Nanobody design against a UspA domain protein

The target is a UspA domain protein from Nitrosotalea.

Target sequence: MFKHIFVPYDGSNYSKHAFQVALEIATKFGSKITLVTCLFRPPEDESFYISEHIKNMDSLKNNAIIDLARLQEIAKVNKISADVHVMSCNSAVEALTTFANSNKVDLIVMGTRGNTGFKPLLLGSVSIGVSQHATCPILLVK

Starting nanobody, numbered sequentially along the chain: QVQLVETGGGLVQPGGSLRLSCTASGFTFSLYLMTWYRQAPGKQRELVAVISSNGSNTNYTDSVRGRFTISRDNTKNMVYLQMNSLKPEDTAVYYCNVLPYNSWGQGTQVTVSS

Co-folded model of the target and the binder:
């Protein structure tokens, strides 16, 4: 049964709604939650702007840590244990599916789209890829 | 633009009651959980209460459980905090918030003193 819920989080309204759904499920099943934010590294070909990329990555990491800490606090008030992680990723699909498999996640709850989702598509590329490669049930949240 | 306006604070004696209100605008209120936070002088802002988007689930920090009640009215875009059996430790500025917004209203001052 759903004892370990994994919630990919990118700060979009979709991922925030996914967290709210995951929280309700976790309350019902007595689950723990793991929240993960993937931060994409810039391509090596853009090393010409190394100092600006380093500053941007540090800012993005700090913002992600702050946002995840707020979600963790909300889970704690709801009596739900929540672990939070920020990862540097080349591929969100690969990182998220590898993380879920390695940590014995038994439900993934994620948004249908992320920050870069193109509006005419019903699903973003990350949600499609995770759906195709994950080994546990997935709940997609609009 | 998300706007959050807190009202209903004041000065009360220990054991008294207050009802705080929060008017929310600029987002689809019924889709999101709402929270109350408080910040006492010299302290960090702390989460006090959480209510689910449809109002069916509520939770509280241990220090207020049984004394405070969070509620919401999705037809009026309002969230409330009924505070009973108030203690001097409850003295703080109270803020409502929504989880995807990282900005705060002015808050409403609650002072509990004899």
């Amino acid at each position: 049964m759903f004892k370990h819920i994994f919630v990919p989080y990118d700060g979009s309204n979709y991922s925030k709604h996914a967290f709210q759904v995951a929280l309700e499920i976790a309350t019902k099943f007595g689950s723990k939650i793991t929240l993960v934010t993937c931060l994409f590294r810039p391509p090596e070909d853009e090393s010409f702007y190394i100092s600006e990329h380093i500053k941007n990555m540090d800012s993005l990491k700090n913002n992600a840590i702050i946002d995840l800490a707020r979600l963790q606090e909300i889970a704690k008030v709801n009596k739900i244990s929540a672990d939070v992680h920020v990862m540097s990723c080349n591929s969100a699909v690969e990182a998220l599916t590898t993380f879920a498999n390695s940590n014995k996640v038994d439900l993934i709850v994620m948004g249908t789209r992320g920050n870069t989702g193109f509006k005419p598509l019903l699903l973003g590329s990350v949600s499609i890829g995770v759906s195709q490669h994950a080994t546990c049930p997935i709940l997609l949240v609009k | 633009q998300v706007q959050l306006v807190e009202t209903g604070g004041g000065l009360v004696q220990p054991g008294g009651s207050l009802r705080l209100s929060c008017t929310a605008s600029g987002f689809t209120f019924s889709l999101y959980l709402m929270t109350w936070y408080r910040q006492a002088p010299g302290k960090q802002r702390e989460l006090v209460a959480v209510i689910s988007s449809n109002g069916s689930n509520t939770n509280y920090t241990d220090s207020v459980r049984g004394r405070f009640t969070i509620s919401r009215d999705n037809t009026k875009n309002m969230v409330y905090l009924q505070m009973n059996s108030l203690k001097p430790e409850d003295t703080a500025v109270y803020y409502c918030n929504v989880l995807p917004y990282n900005s705060w209203g002015q808050g409403t001052q609650v002072t509990v003193s004899s």

All structures and outcomes here are computed predictions, and none rests on a measured affinity.

Step 1. The change is Leu33→Phe in CDR1 of the starting binder. Leu33 rests against target Gln20 and hydrogen-bonds to it through the backbone. The result is a large predicted loss, and the starting design remains the running best. The variant has no reliable modelled placement on the target, so its contacts are unknown. A rigid ring may not fit where leucine does.

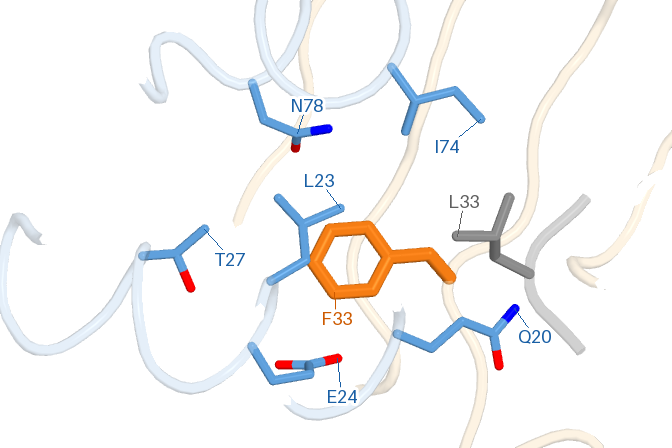
Leu33→Phe near target Gln20, Leu23, Glu24 and Ile74, with the old side chain gray, the new one orange and target residues blue. Dashes in these pictures mark polar contacts in a single prediction; the discussion ignores those that don't recur across predictions.

Step 2. Leu33→Tyr replaces the same leucine beside target Gln20 with a ring bearing a hydroxyl. This is predicted to impair binding severely and is set aside. Again the complex cannot be modelled with confidence. A polar tip evidently offers no rescue, which points to the size or shape of the ring as the likely difficulty.

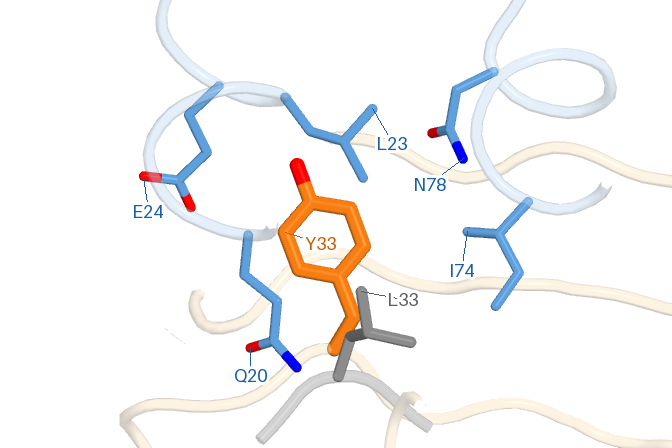
Leu33→Tyr with target Gln20, Leu23, Glu24, Ile74 and Asn78.

Step 3. Pro100→Glu alters a CDR3 residue whose backbone hydrogen-bonds to target Lys16. The variant is expected to be a much weaker binder than the running best, and no dependable binding arrangement emerges. Although glutamate could in principle pair with lysine, a long charged side chain may be hard to accommodate at this point in the loop.

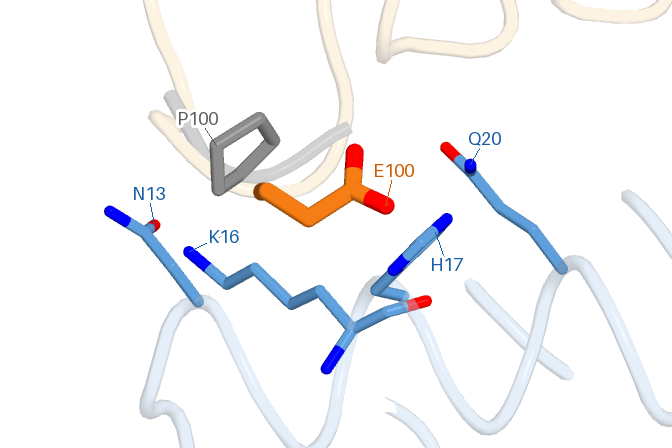
Pro100→Glu laid onto the earlier design's pose, with target Asn13, Lys16, His17 and Gln20.

Step 4. Ser52→Thr in CDR2 comes together with Leu99→Phe in CDR3. Ser52 only grazes target Glu24, while Leu99 lies against target Phe19 and Leu71. The pair brings a large predicted loss. The binder's position becomes uncertain, and neither change can be singled out. Phenylalanine keeps the hydrophobic character of position 99 but may crowd its neighbours.

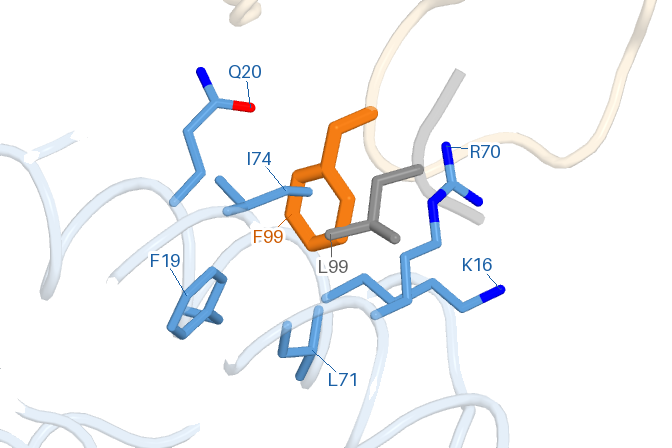
Leu99→Phe, with target Lys16, Phe19, Gln20, Leu71 and Ile74.

Step 5. Ser52→Val removes the hydroxyl near target Glu24, and Leu99→Phe again replaces the leucine on target Phe19 and Leu71. Predicted binding falls far below the running best, with no trustworthy complex to inspect. Phe99 is common to this step and the previous one, but both also put a β-branched residue at 52, so the cause stays open.

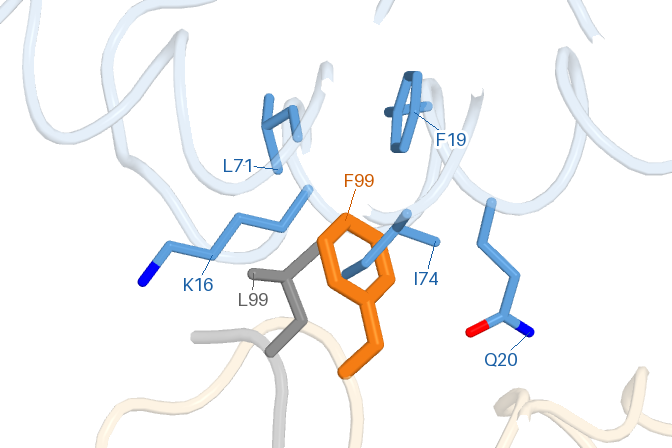
Leu99→Phe among target Lys16, Phe19, Gln20, Leu71 and Ile74.

Step 6. Asn59→Ile is paired with Leu99→Ser. Asn59, in CDR2, lies against target Val77 and Asn78 and hydrogen-bonds to the latter; Leu99 contacts target Phe19 and Leu71. Together the changes are predicted to impair binding greatly, and the model finds no convincing fit. Isoleucine cannot make the side-chain hydrogen bond and serine offers little hydrophobic surface, so either could be responsible.

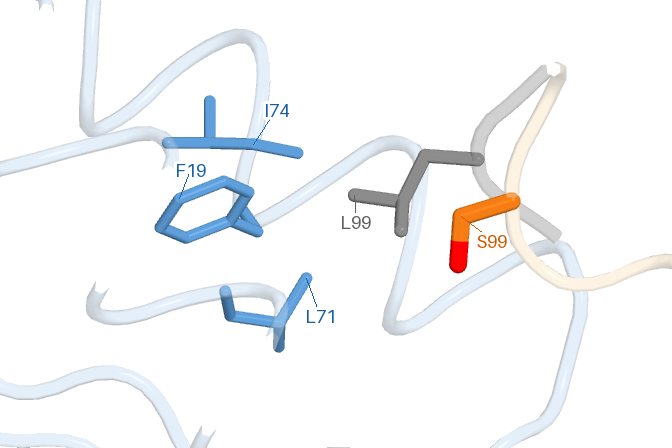
Leu99→Ser laid onto the earlier design's pose, with target Phe19, Leu71 and Ile74.

Step 7. Leu33→Phe is combined with Asn59→Ser, changing the binder's contacts with target Gln20 and with target Val77 and Asn78. This variant is expected to bind far more weakly, so the starting design stays in place. Its placement is unresolved. Phe33 alone gives a similar result in step 1, so little can be learned about serine at 59.

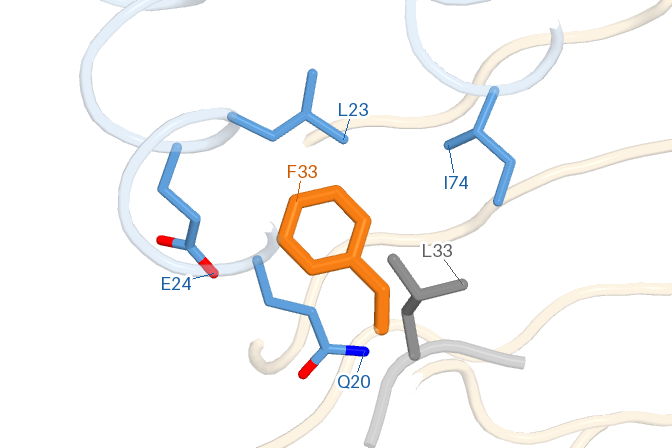
Leu33→Phe with target Gln20, Leu23, Glu24 and Ile74.

Step 8. The changes are Leu31→Met and Ser52→Asn. Leu31, in CDR1, makes a backbone hydrogen bond to target Gln20, and Ser52 just brushes target Glu24. The outcome is a large predicted gain, and both changes enter the running best. Met31 keeps the backbone bond and also lies against target His17, while Asn52 hydrogen-bonds to Glu24. Elsewhere, binder Pro100 gains contact with target Asp67, and binder Asn102 loses its hydrogen bond to target Arg70. Flexible methionine and the longer reach of the asparagine amide plausibly engage more of the same target helix, though their shares cannot be separated.

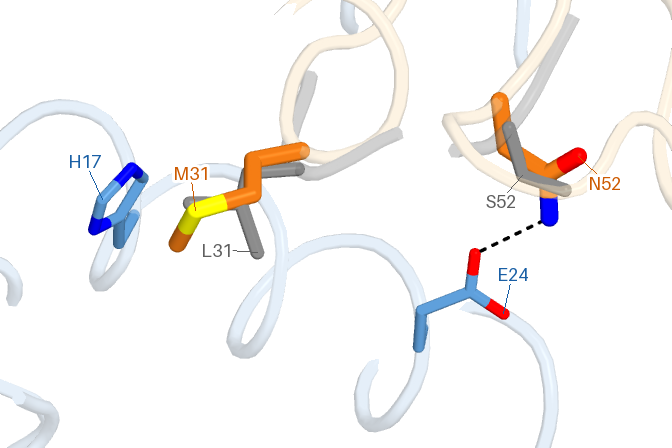
Leu31→Met and Ser52→Asn with target His17 and Glu24.

Step 9. Leu33→Trp and Leu99→Ala are made together. In the running best, Leu33 touches target Gln20 and Ile74 and keeps its backbone bond to Gln20, while Leu99 sits against target Lys16, Phe19 and Gln20. The pair is predicted to impair binding heavily and is dropped. Trp33 reaches target Leu23, Glu24 and Asn78 and hydrogen-bonds to Glu24, but Ala99 only skims Gln20 and Ile74. The binder also loses hydrogen bonds from Met31 to target Gln20 and from Tyr32 to target Asn13, along with Thr35's contact with Ile74. The added contacts apparently cannot repay a disturbed CDR1 and thinner packing at 99.

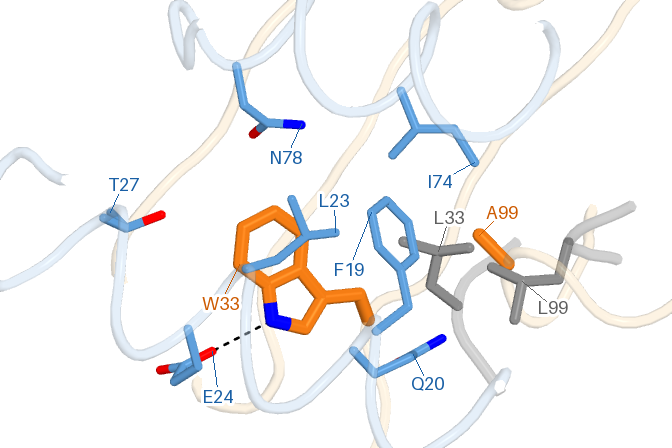
Leu33→Trp and Leu99→Ala with target Phe19, Gln20, Leu23, Glu24, Ile74 and Asn78.

Step 10. Tyr32→Leu accompanies Leu99→Gln. Tyr32, in CDR1, hydrogen-bonds to target Asn13 and His17 and lies against Lys16 and His17; Leu99 contacts target Lys16, Phe19 and Gln20. A much weaker binder is expected, and the modelling settles on no reliable complex. Losing tyrosine's ring and hydroxyl could explain this, as could placing a polar amide beside Phe19.

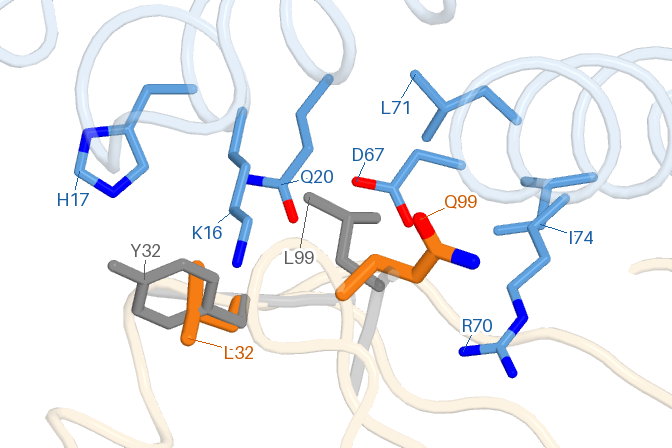
Leu99→Gln and Tyr32→Leu laid onto the earlier design's pose, with target Lys16, His17, Gln20, Leu71 and Ile74.

Step 11. Leu99→Ala, on its own, shortens the side chain that meets target Lys16, Phe19 and Gln20. The predicted loss is large, and the binder can no longer be placed with confidence. This isolates position 99 and suggests that leucine fills a space that a methyl group leaves mostly empty.

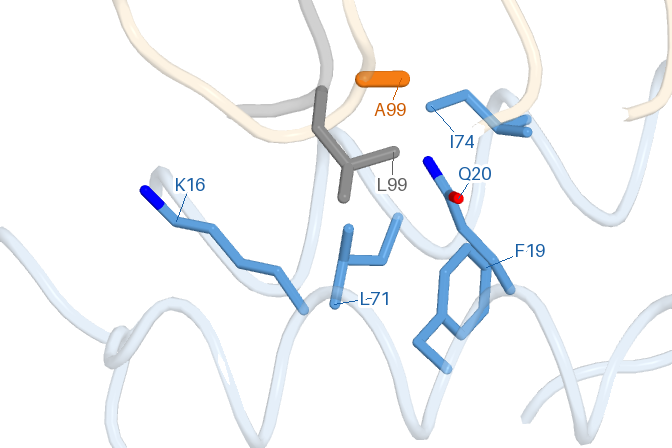
Leu99→Ala with target Lys16, Phe19, Gln20, Leu71 and Ile74.

Step 12. Leu33→Tyr is joined by Thr35→Val. Both original CDR1 residues touch target Ile74, and Leu33 also engages target Gln20. The combination is predicted to impair binding sharply and is not kept. Tyr33 holds on to Gln20, reaches target Leu23 and hydrogen-bonds to Glu24, but leaves Ile74, and Val35 makes no consistent contact. Binder Met31 loses its bond to Gln20, and binder Tyr32 loses its bonds to target Asn13 and His17. As in step 9, a ring at 33 seems to unsettle its neighbours, though valine may contribute.

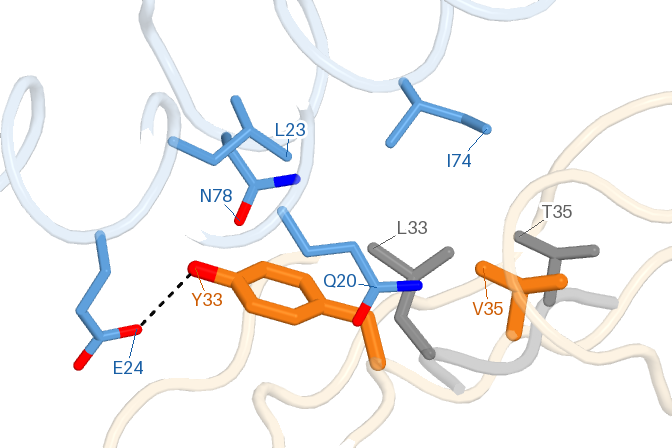
Leu33→Tyr and Thr35→Val with target Gln20, Leu23, Glu24, Ile74 and Asn78.

Step 13. Asn102→Ser shortens a CDR3 residue that has only marginal contact with target Asp67 and Arg70. Predicted binding is essentially unchanged, and the running best keeps asparagine. Ser102 still grazes Arg70, while binder Pro100 loses its contact with Asp67. With the loop in this arrangement, position 102 probably contributes little.

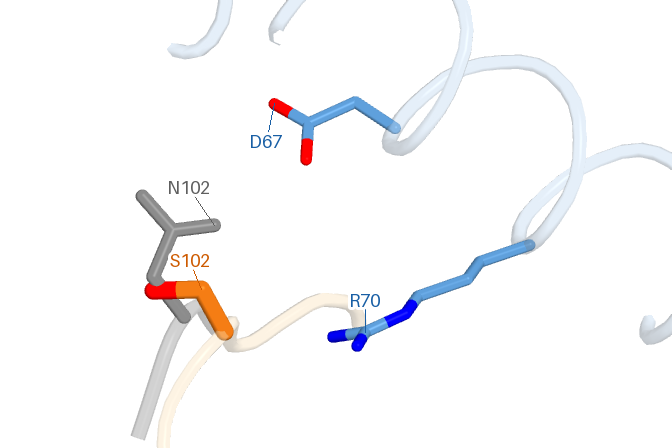
Asn102→Ser with target Asp67 and Arg70.

Step 14. Thr35→Glu and Asn52→Arg replace a contact with target Ile74 and a hydrogen bond to target Glu24, respectively. The variant is expected to be a far weaker binder and yields no credible bound structure. Arginine might have paired with Glu24, but it is much longer than asparagine, and glutamate brings a charge beside hydrophobic Ile74. Either could account for the result.

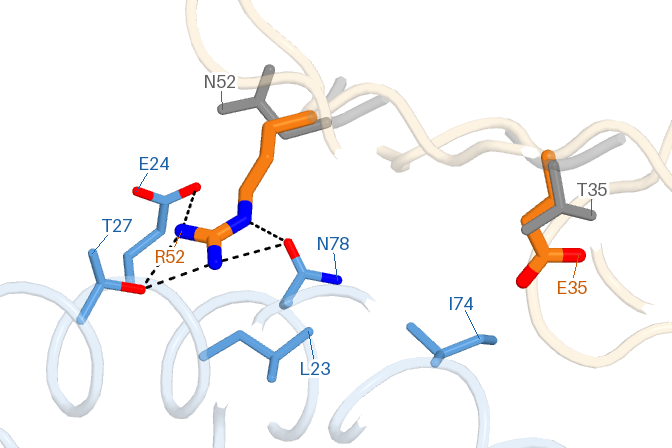
Asn52→Arg and Thr35→Glu with target Leu23, Glu24, Thr27, Ile74 and Asn78.

Step 15. Leu33→Trp is now made alone, replacing the leucine that contacts target Gln20 and Ile74. There is a clear predicted loss, though smaller than with Ala99 alongside it, and Leu33 stays. Trp33 spreads across target Gln20, Leu23, Glu24 and Asn78 but gives up Ile74 and the backbone bond to Gln20. Binder Met31 loses its hold on target His17 and Gln20, and Tyr32 its bond to target Asn13. CDR3 gains contacts, including a bond from Asn102 to target Arg70, but these apparently do not offset what the bulky ring costs CDR1.

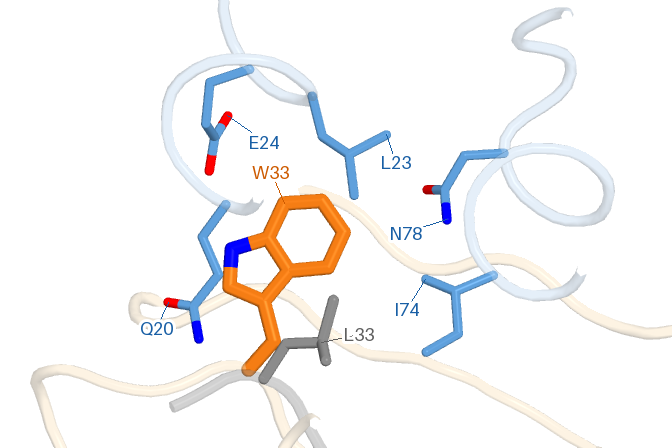
Leu33→Trp with target Gln20, Leu23, Glu24, Ile74 and Asn78.

Step 16. Leu99→Phe, with no accompanying change, enlarges the side chain against target Lys16, Phe19 and Gln20. It is predicted to impair binding by a wide margin. Phe99 retains those contacts and adds target Leu71 and Ile74. However, binder Thr35 loses Ile74, and binder Pro100 loses both its backbone bond to Lys16 and its contact with target Asp67. The ring seems to make room by displacing its neighbours. Taken with step 11, this suggests a site closely matched to leucine's size.

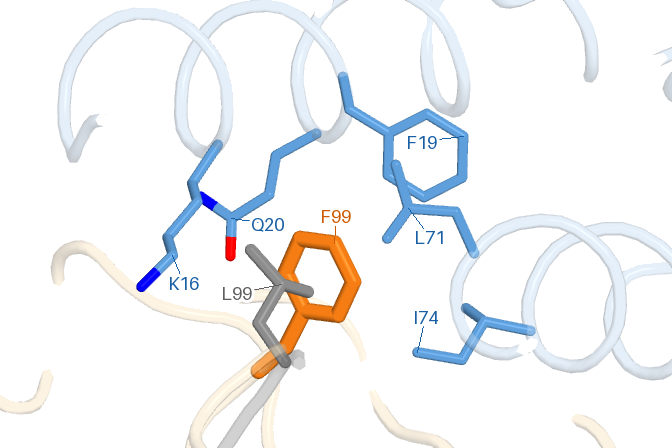
Leu99→Phe with target Lys16, Phe19, Gln20, Leu71 and Ile74.

Step 17. Pro100→Gly removes a ring that lies against target Asp67 and Leu71, at a residue whose backbone bonds to target Lys16. The change is predicted to improve binding and joins Met31 and Asn52 in the running best. Gly100 itself only brushes target Tyr9 and Lys16, and binder Tyr101 loses a backbone bond to target Arg70. In exchange, Leu99 regains target Leu71, and Asn102 hydrogen-bonds to both Asp67 and Arg70. A small, flexible residue probably lets CDR3 settle closer to these partners, which the bulkier glutamate of step 3 might not allow.

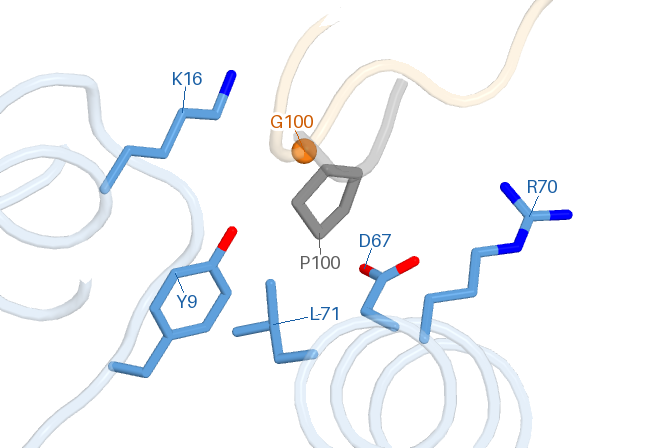
Pro100→Gly with target Tyr9, Lys16, Asp67, Arg70 and Leu71.

Step 18. Thr35→Asp is made with Tyr101→Lys. Thr35 rests on target Ile74, and Tyr101 has only a glancing contact with target Arg70. The result is a large predicted loss, so neither change is kept. No well-defined complex is obtained. Aspartate puts a charge by a hydrophobic residue, as glutamate does in step 14, and lysine could be repelled by Arg70, but the two effects cannot be told apart.

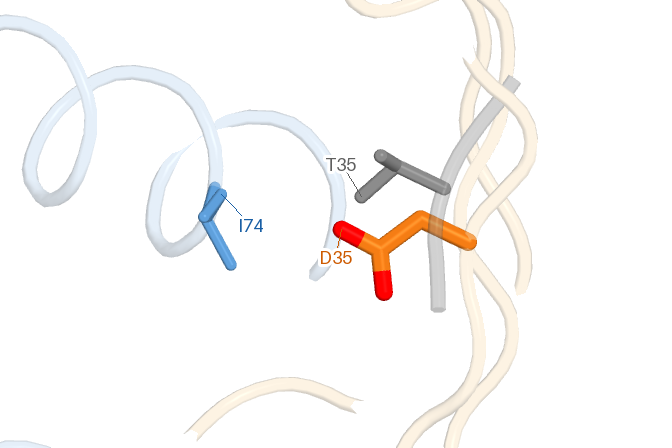
Thr35→Asp with target Ile74.

The best design overall is the one from step 17, carrying Leu31→Met, Ser52→Asn and Pro100→Gly. Its interface is modelled with confidence, and it is expected to be a much stronger binder than the starting nanobody.

Final sequence: QVQLVETGGGLVQPGGSLRLSCTASGFTFSMYLMTWYRQAPGKQRELVAVINSNGSNTNYTDSVRGRFTISRDNTKNMVYLQMNSLKPEDTAVYYCNVLGYNSWGQGTQVTVSS

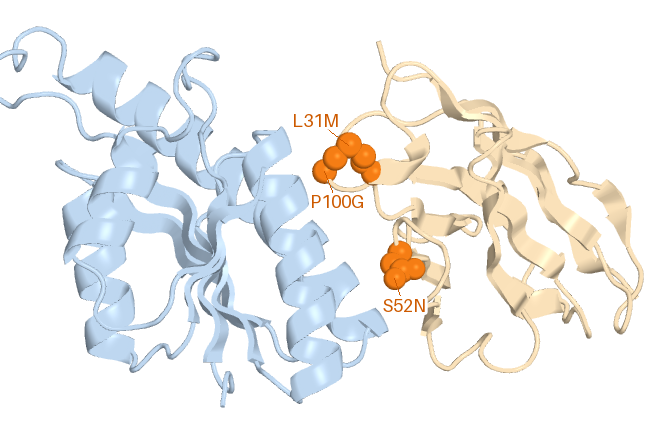
The whole final complex, with the target pale blue, the binder pale orange and the side chains that differ from the start as orange spheres.

The predictions favor a binder that spans two helical stretches of the target, Asn13 to Glu24 and Asp67 to Asn78, with medium-sized aliphatic side chains between them. Binder Leu33 bridges target Gln20 and Ile74, and binder Leu99 meets target Lys16, Phe19, Gln20 and Leu71. Aromatic rings at 33 are disfavored, as are both alanine and phenylalanine at 99, even where a larger residue touches more of the target.

Along the first stretch, the favored design has flexible Met31 against target His17, Tyr32 bonding to Asn13 and His17, and the amide of Asn52 bonding to Glu24. The backbone at binder positions 31 and 33 holds target Gln20. Met31 and Asn52 are supported as a pair only.

Along the second, binder Thr35, Leu47 and Val50 cover the hydrophobic patch formed by target Ile74 and Val77, and Asn59 bonds to Asn78. Glycine is preferred at binder position 100, where it appears to let Asn102 reach target Asp67 and Arg70. Binder Arg65 remains near the like-charged target Lys79, and no step tests it.

The predictions argue against glutamate at 100 and, less firmly because they come only in paired changes, against acidic residues at 35 and the loss of Tyr32 or Asn59. Above all, they favor added contacts that leave the CDR1 hydrogen bonds and the fit of the two leucines intact.